Editing a nanobody against a Sphingomonas DUF192 domain-containing protein

The target, a DUF192 domain-containing protein from Sphingomonas: MLTLTIKSANGPHVFVVERAKTAAEQERGLMYRTDLKPDGGMLFWPYPADGGAPVNANFWMKNTPSPLDILYIRADRTIARIADNTVPFSEAPIPSGEPVGAVLELMGGRSAELGIAEGDRVTWDESAK

The starting nanobody, numbered sequentially along its chain: EVQLVESGGGLVQAGGSLRLSCVASGITVRTSLLAWYRQPPGNERDWVATIYGDKIAYADSVKGRFTVSRDNAKNTLYLQMNSLEPEDTATYYCWDILTRIWGQGTLVTVSS

In silico complex, binder last:
């Protein structure tokens, strides 16, 4: 678990998220999860898993029963895109639209509820495992 | 314009049951991607259940006690809540995920 902050126009928003570091963890993501908390989520970092240069990402909702907000994060730690009405169980790819270095998945609806927007800055403790 | 109107909330004792309704207009419940959420007093909205086609999923905290169903002729989504606990006290919302429309909510209070 790690603490992550999104700095939005209306103030900071703090989350305690799981980290998907390895390729296997990133492939599974939040599949089959029914225990996501409102202040929880999953940070896919480094993305891609091998720590290479940022790439265009395509995430999906395969085997994912709860709605998610998928936040694509640039290498400079700003939000590039928010996909905020993801379809549970869908295998249709959801593209980032540009290269990204991290992906954050939150409970569906959470971004709109908190006023989190594209361009907001995201920070986390890089010493976390 | 999509509208969702929840009803059926009220005061119930622990161990009791309630059925909530979400009447929809502007969408077709049979084919829509809908969810139930709840917001306990002083807390954030929390996911309860998803329904999309034949797929239904429940949060761990309500599995075995809550059942989602729909009446396509009445364009209505239901949440049957059994074995209610005080921790189920919340305002319950239905949500159309693709249009991002929420209902106004219906308050459920579970007393011990």

All structures and binding effects here, however plausible, come from computation and not from measurement.

Q: What happens when the nanobody's isoleucine 97, in CDR3, is changed to arginine?

A: Predicted affinity decreases sharply, and the start remains the running best. Ile97 packs against the target's Pro67, Asn85 and Pro88, whereas the arginine variant cannot be placed with confidence. A long, charged side chain probably suits this largely nonpolar spot poorly.

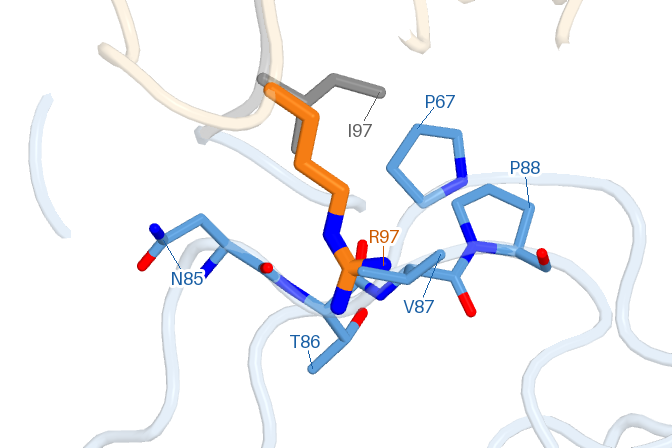
Isoleucine 97 to arginine near the target's Pro67, Asn85 and Pro88, with the old side chain gray, the new one orange and the target's residues blue. The close-ups each come from a single predicted structure, whose polar contacts are dashed; a bond that most other predictions lack is treated as absent in the text.

Q: How does the design respond to lysine 55 to glutamate, in CDR2?

A: It is far less likely to bind, by the model, and the edit is dropped. Lys55 lies against the target's Phe89; with glutamate, no reliable pose emerges. Lysine's long carbon chain and positive charge can both favor an aromatic ring, and glutamate presumably makes a poorer partner.

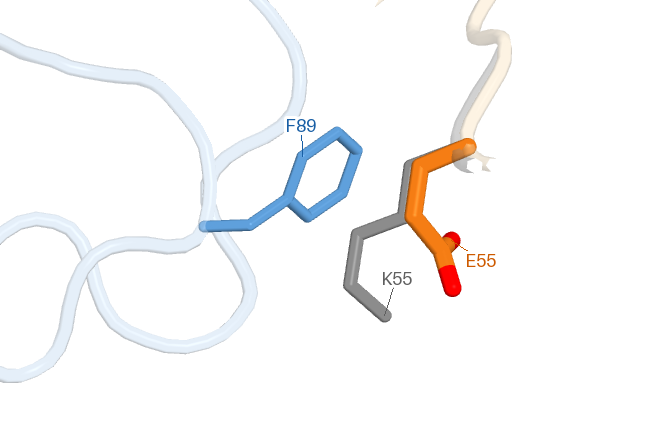
Lysine 55 to glutamate beside the target's Phe89.

Q: What comes of leucine 33 to glycine in CDR1, together with tryptophan 95 to isoleucine and leucine 98 to glutamine in CDR3?

A: The variant is superior by the score and becomes the running best. Position 33 loses its packing on the target's Val87 and Pro88. Position 95 gives up the target's Pro67, Gly108 and Gly109 and only grazes Asn85, while 98 trades a backbone hydrogen bond to Asn85 for a light touch on Val87. Meanwhile the binder's Ile97 reaches Val87, and its Arg100 gains a hydrogen bond to the backbone of Asp84. Less bulk may let CDR3 settle differently, but no single edit can take the credit.

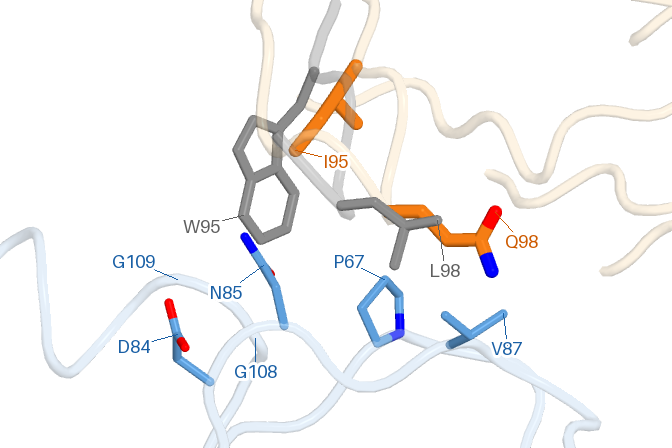
Tryptophan 95 to isoleucine and leucine 98 to glutamine, with the target's Pro67, Asn85, Val87, Gly108 and Gly109.

Q: Where does a step combining tyrosine 52 to tryptophan and tyrosine 58 to proline in CDR2 with isoleucine 97 to alanine lead?

A: To a large decrease in predicted affinity, so it is discarded. Tyr52 rests on the target's Val87, Tyr58 brushes Thr34, and Ile97 covers Pro67, Val87 and Pro88. The variant has no dependable pose. Alanine could leave a hollow at 97, though the larger ring or the backbone-constraining proline may also be responsible.

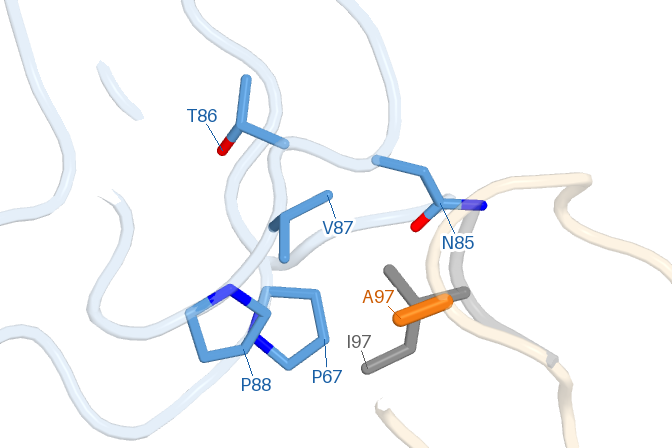
Isoleucine 97 to alanine near the target's Pro67, Val87 and Pro88.

Q: What about isoleucine 56 to threonine in CDR2, with glutamine 98 to phenylalanine and arginine 100 to glutamate in CDR3?

A: This set is far inferior by the score and is not kept. Ile56 has no lasting contact and Gln98 just skims the target's Val87, but Arg100 forms a salt bridge with its Asp84. The variant's placement is uncertain. Glutamate would turn that attraction into repulsion, making it the likeliest culprit.

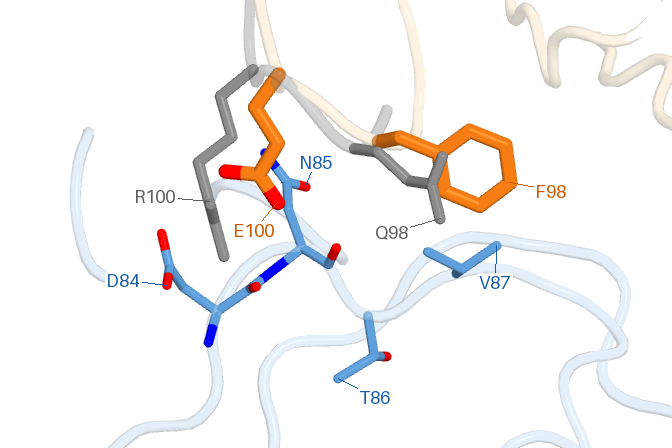
Arginine 100 to glutamate and glutamine 98 to phenylalanine, near the target's Asp84 and Val87.

Q: How does CDR2 take tyrosine 52 to valine, alanine 57 to tyrosine and tyrosine 58 to leucine?

A: By the model, binding becomes much less likely, and the running best stands. The original residues meet the target's Val87, Pro65 and, faintly, Thr34, respectively; the variant finds no convincing pose. Valine may fall short of Val87, or tyrosine may crowd Pro65.

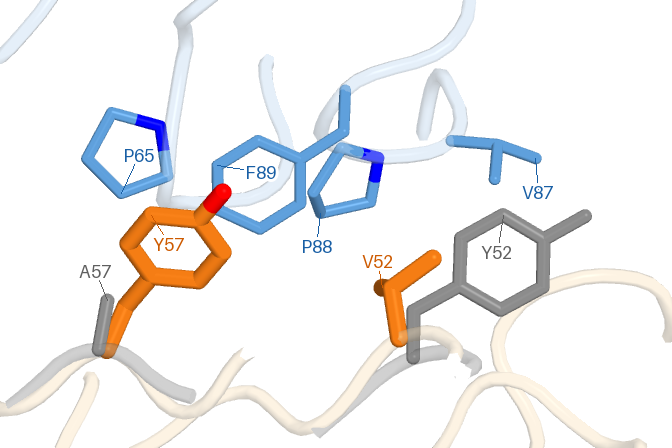
Alanine 57 to tyrosine and tyrosine 52 to valine, near the target's Pro65 and Val87.

Q: What if isoleucine 95 goes back to tryptophan, with Gly33 and Gln98 still in the binder?

A: Predicted affinity decreases steeply, so Ile95 stays. Isoleucine hardly reaches the target's Asn85, yet restoring the large ring leaves the complex without a trustworthy pose. The contacts do not explain this, since tryptophan packs well in the starting design.

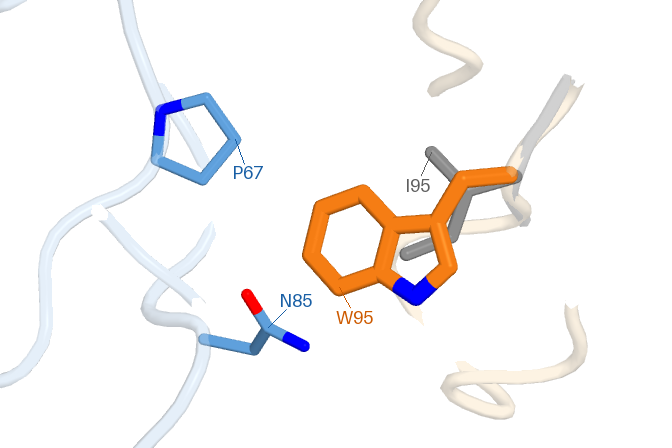
Isoleucine 95 to tryptophan near the target's Pro67 and Asn85.

Q: And glutamine 98 back to leucine, on its own?

A: The result is inferior by the score, and Gln98 is retained. Leucine turns a glancing contact with the target's Val87 into real packing, and the binder's Tyr52 gains Phe89. These added contacts do not account for the decline: more packing need not mean a better prediction.

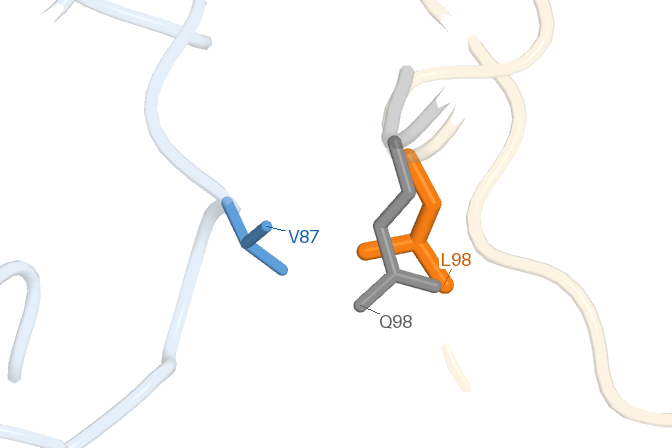
Glutamine 98 to leucine beside the target's Val87.

Q: What follows from arginine 30 to serine and glycine 33 to alanine in CDR1, plus glutamine 98 to phenylalanine?

A: Predicted affinity increases greatly, making this the running best. Position 30 has no steady contact before or after. Ala33 now lightly touches the target's Val87, and Phe98 packs on it where glutamine only grazed it, while the binder's Lys63 stops packing on Thr34. An aromatic ring on a nonpolar valine is a plausible gain, although the three edits arrive together.

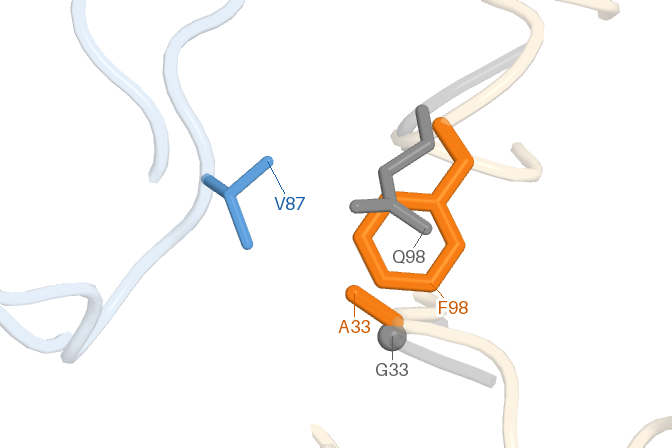
Glutamine 98 to phenylalanine and glycine 33 to alanine, around the target's Val87.

Q: How do alanine 33 to valine, alanine 59 to isoleucine in CDR2, and arginine 100 to glutamate fare?

A: Together they are much less likely to bind, by the model, and are set aside. The two alanines only brush the target's Val87 and Thr34, respectively, while Arg100 pairs with Asp84 and packs on Asn85. No firm pose survives. Charge reversal opposite Asp84 is again suspect, though added bulk could contribute.

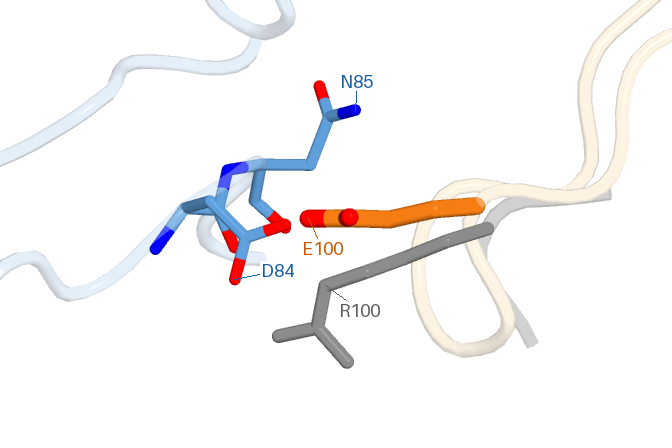
Arginine 100 to glutamate near the target's Asp84 and Asn85.

Q: What is the effect of threonine 50 to leucine in CDR2, phenylalanine 98 to tryptophan and arginine 100 to tyrosine?

A: Predicted affinity decreases, and none is adopted. The nanobody moves to a different pose. Thr50's hydrogen bond to the backbone of the target's Pro65 and Arg100's salt bridge both vanish. On the target, Leu50 now meets Val14, Trp98 lies on Thr5, Lys7, Arg121 and Thr123, and Tyr100 hydrogen-bonds to Thr3 and packs around Trp124. Losing two polar anchors may be what releases the original site.

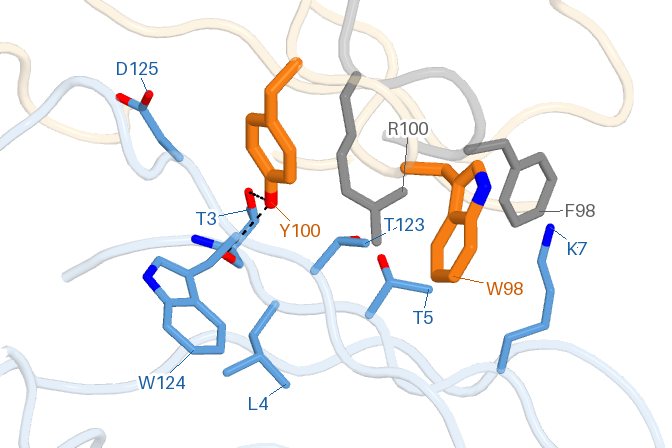
Arginine 100 to tyrosine and phenylalanine 98 to tryptophan, with the target's Thr3, Thr5, Lys7, Thr123 and Trp124.

Q: What does phenylalanine 98 to leucine do alone?

A: It leaves the design far inferior by the score, so Phe98 remains. The ring packs on the target's Val87, and with leucine the model cannot settle on a pose. This step isolates the position, and suggests that being nonpolar is not enough here: the ring's size or flat shape seems to matter.

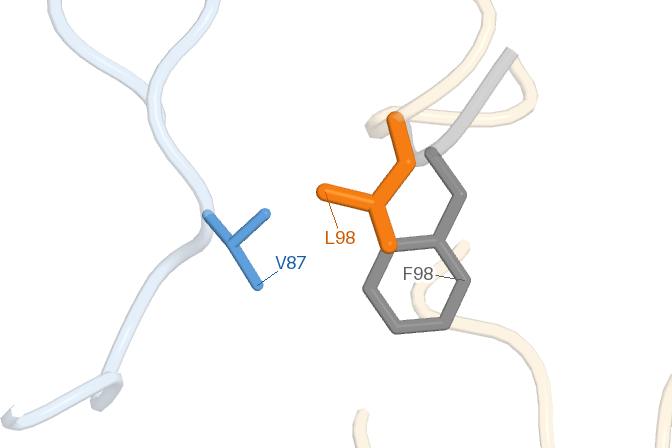
Phenylalanine 98 to leucine beside the target's Val87.

Q: What happens with tyrosine 52 to proline, alanine 57 to valine and phenylalanine 98 to glutamine?

A: Predicted affinity decreases a great deal, and the running best is unchanged. Pro52 meets the target's Phe89 instead of Val87, Val57 keeps Pro65 and adds Phe89, and Gln98 still packs on Val87. The binder's Tyr37 and Trp47 lose Pro67 and Pro65, respectively. Removing both rings from Val87 may be costly, as may the looser framework packing.

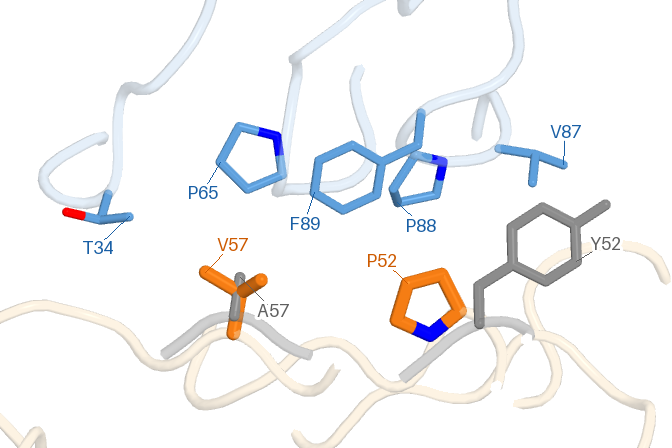
Alanine 57 to valine and tyrosine 52 to proline, near the target's Pro65, Val87 and Phe89.

Q: How does tyrosine 58 to threonine compare?

A: It is about level by the score, and Tyr58 is kept. Either residue only skims the target's Thr34, so the ring probably contributes little. The binder's Glu44 and Trp47 lose packing on the target's Pro38 and Pro65 at no evident cost.

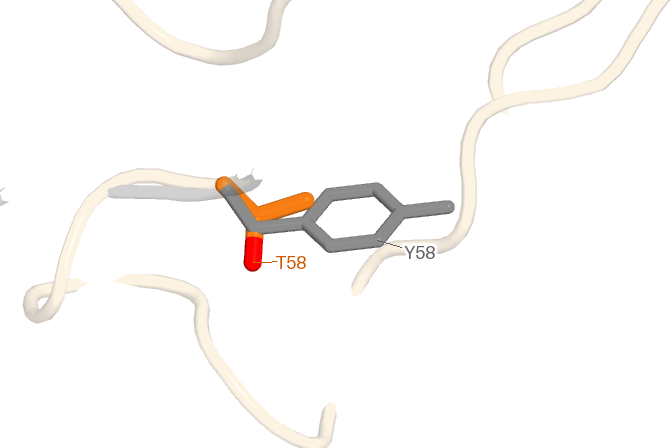
Tyrosine 58 to threonine, with no target residue close enough to be drawn.

Q: What about alanine 57 to leucine?

A: The model finds this much less likely to bind, and alanine stays. Its methyl group sits against the target's Pro65, while the leucine variant has no secure pose. Space is probably tight, which would also fit the poor showing of the sets containing tyrosine or valine here.

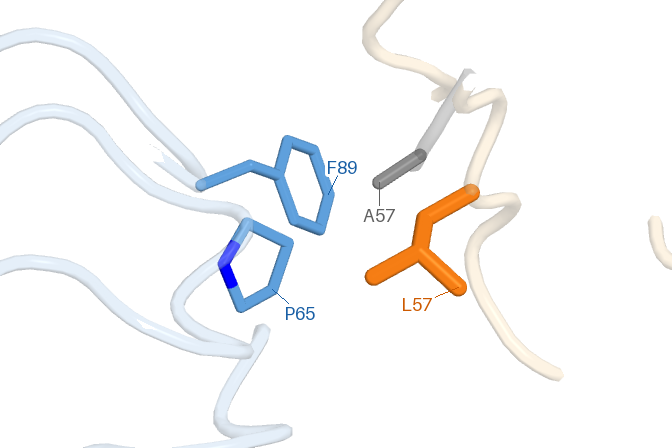
Alanine 57 to leucine near the target's Pro65 and Phe89.

Q: What does isoleucine 95 to tryptophan do now that the binder carries Ser30, Ala33 and Phe98?

A: Predicted affinity increases, and the variant becomes the running best. Where isoleucine grazed the target's Asn85, tryptophan packs on Pro67, Gly108 and Gly109; glycines, lacking side chains, can let a broad ring lie close. The binder's Ile97 gains Asn85, Arg100 moves its hydrogen bond from the Asp84 backbone to Asn85, and Tyr37 loses Pro67. The same edit fares badly alongside Arg30, Gly33 and Gln98, so its value depends on the rest of the binder.

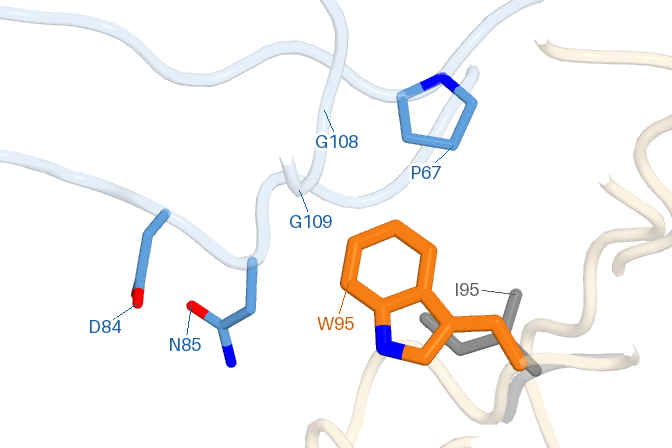
Isoleucine 95 to tryptophan with the target's Pro67, Asn85, Gly108 and Gly109.

Q: What results from isoleucine 97 to serine?

A: A design far inferior by the score, which is not taken forward. Ile97 nestles among the target's Pro67, Asn85, Val87 and Pro88, and serine yields no credible pose. Small and polar, it presumably cannot fill that space, consistent with the earlier losses involving arginine and alanine.

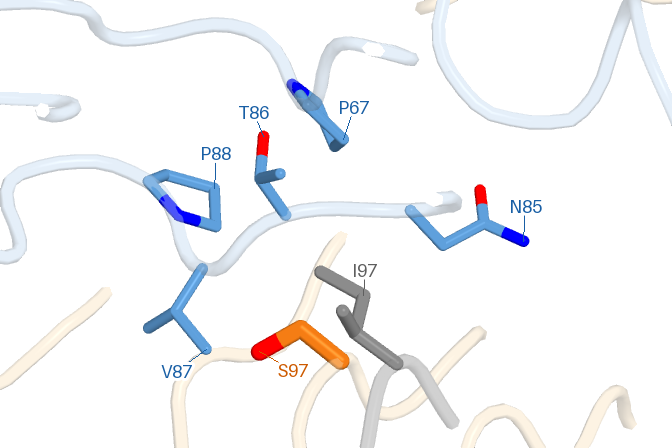
Isoleucine 97 to serine among the target's Pro67, Asn85, Val87 and Pro88.

Q: How does the design take lysine 55 to asparagine, phenylalanine 98 to aspartate and arginine 100 to tyrosine?

A: Binding is far less likely, by the model, and the edits are rejected. They replace the residues that meet the target's Phe89, Val87 and Asp84, respectively, and the pose becomes uncertain. Aspartate against a valine and the missing salt bridge are both plausible causes.

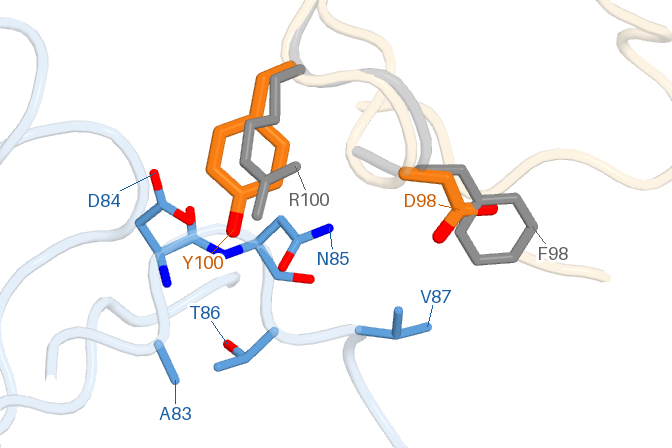
Arginine 100 to tyrosine and phenylalanine 98 to aspartate, near the target's Asp84, Asn85 and Val87.

The best design overall is the one that regains Trp95. It differs from the start by arginine 30 to serine, leucine 33 to alanine and leucine 98 to phenylalanine, is far superior by the score, and has a confidently predicted interface.

Its sequence: EVQLVESGGGLVQAGGSLRLSCVASGITVSTSALAWYRQPPGNERDWVATIYGDKIAYADSVKGRFTVSRDNAKNTLYLQMNSLEPEDTATYYCWDIFTRIWGQGTLVTVSS

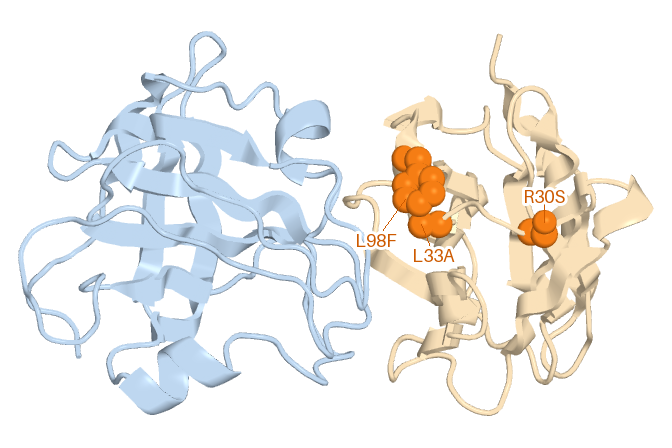
The final complex, with the target pale blue, the binder pale orange and the side chains that differ from the start as orange spheres.

For this target, the predictions favor nonpolar cover for its Pro67, Val87 and Pro88: isoleucine at binder position 97, phenylalanine at 98 and, in that company, tryptophan at 95 reaching to Gly108 and Gly109. They favor lysine at 55 against the target's Phe89 and a small alanine at 57 against Pro65. Arg100 opposite the target's Asp84, Thr50 bonding to the Pro65 backbone, Tyr52 on Val87 and a small residue at 33 also look worth having, though these are only edited in groups. The binder's framework supplies further, untested contacts, with Tyr37 and Trp47 on the target's Met107, Glu44 and Asp46 on Pro38, and Asp60 and Lys63 hydrogen-bonding to Thr34. Position 58 tolerates threonine. The predictions argue against acidic residues at 55 or 100, small or charged ones at 97, leucine at 98 and bulk at 57.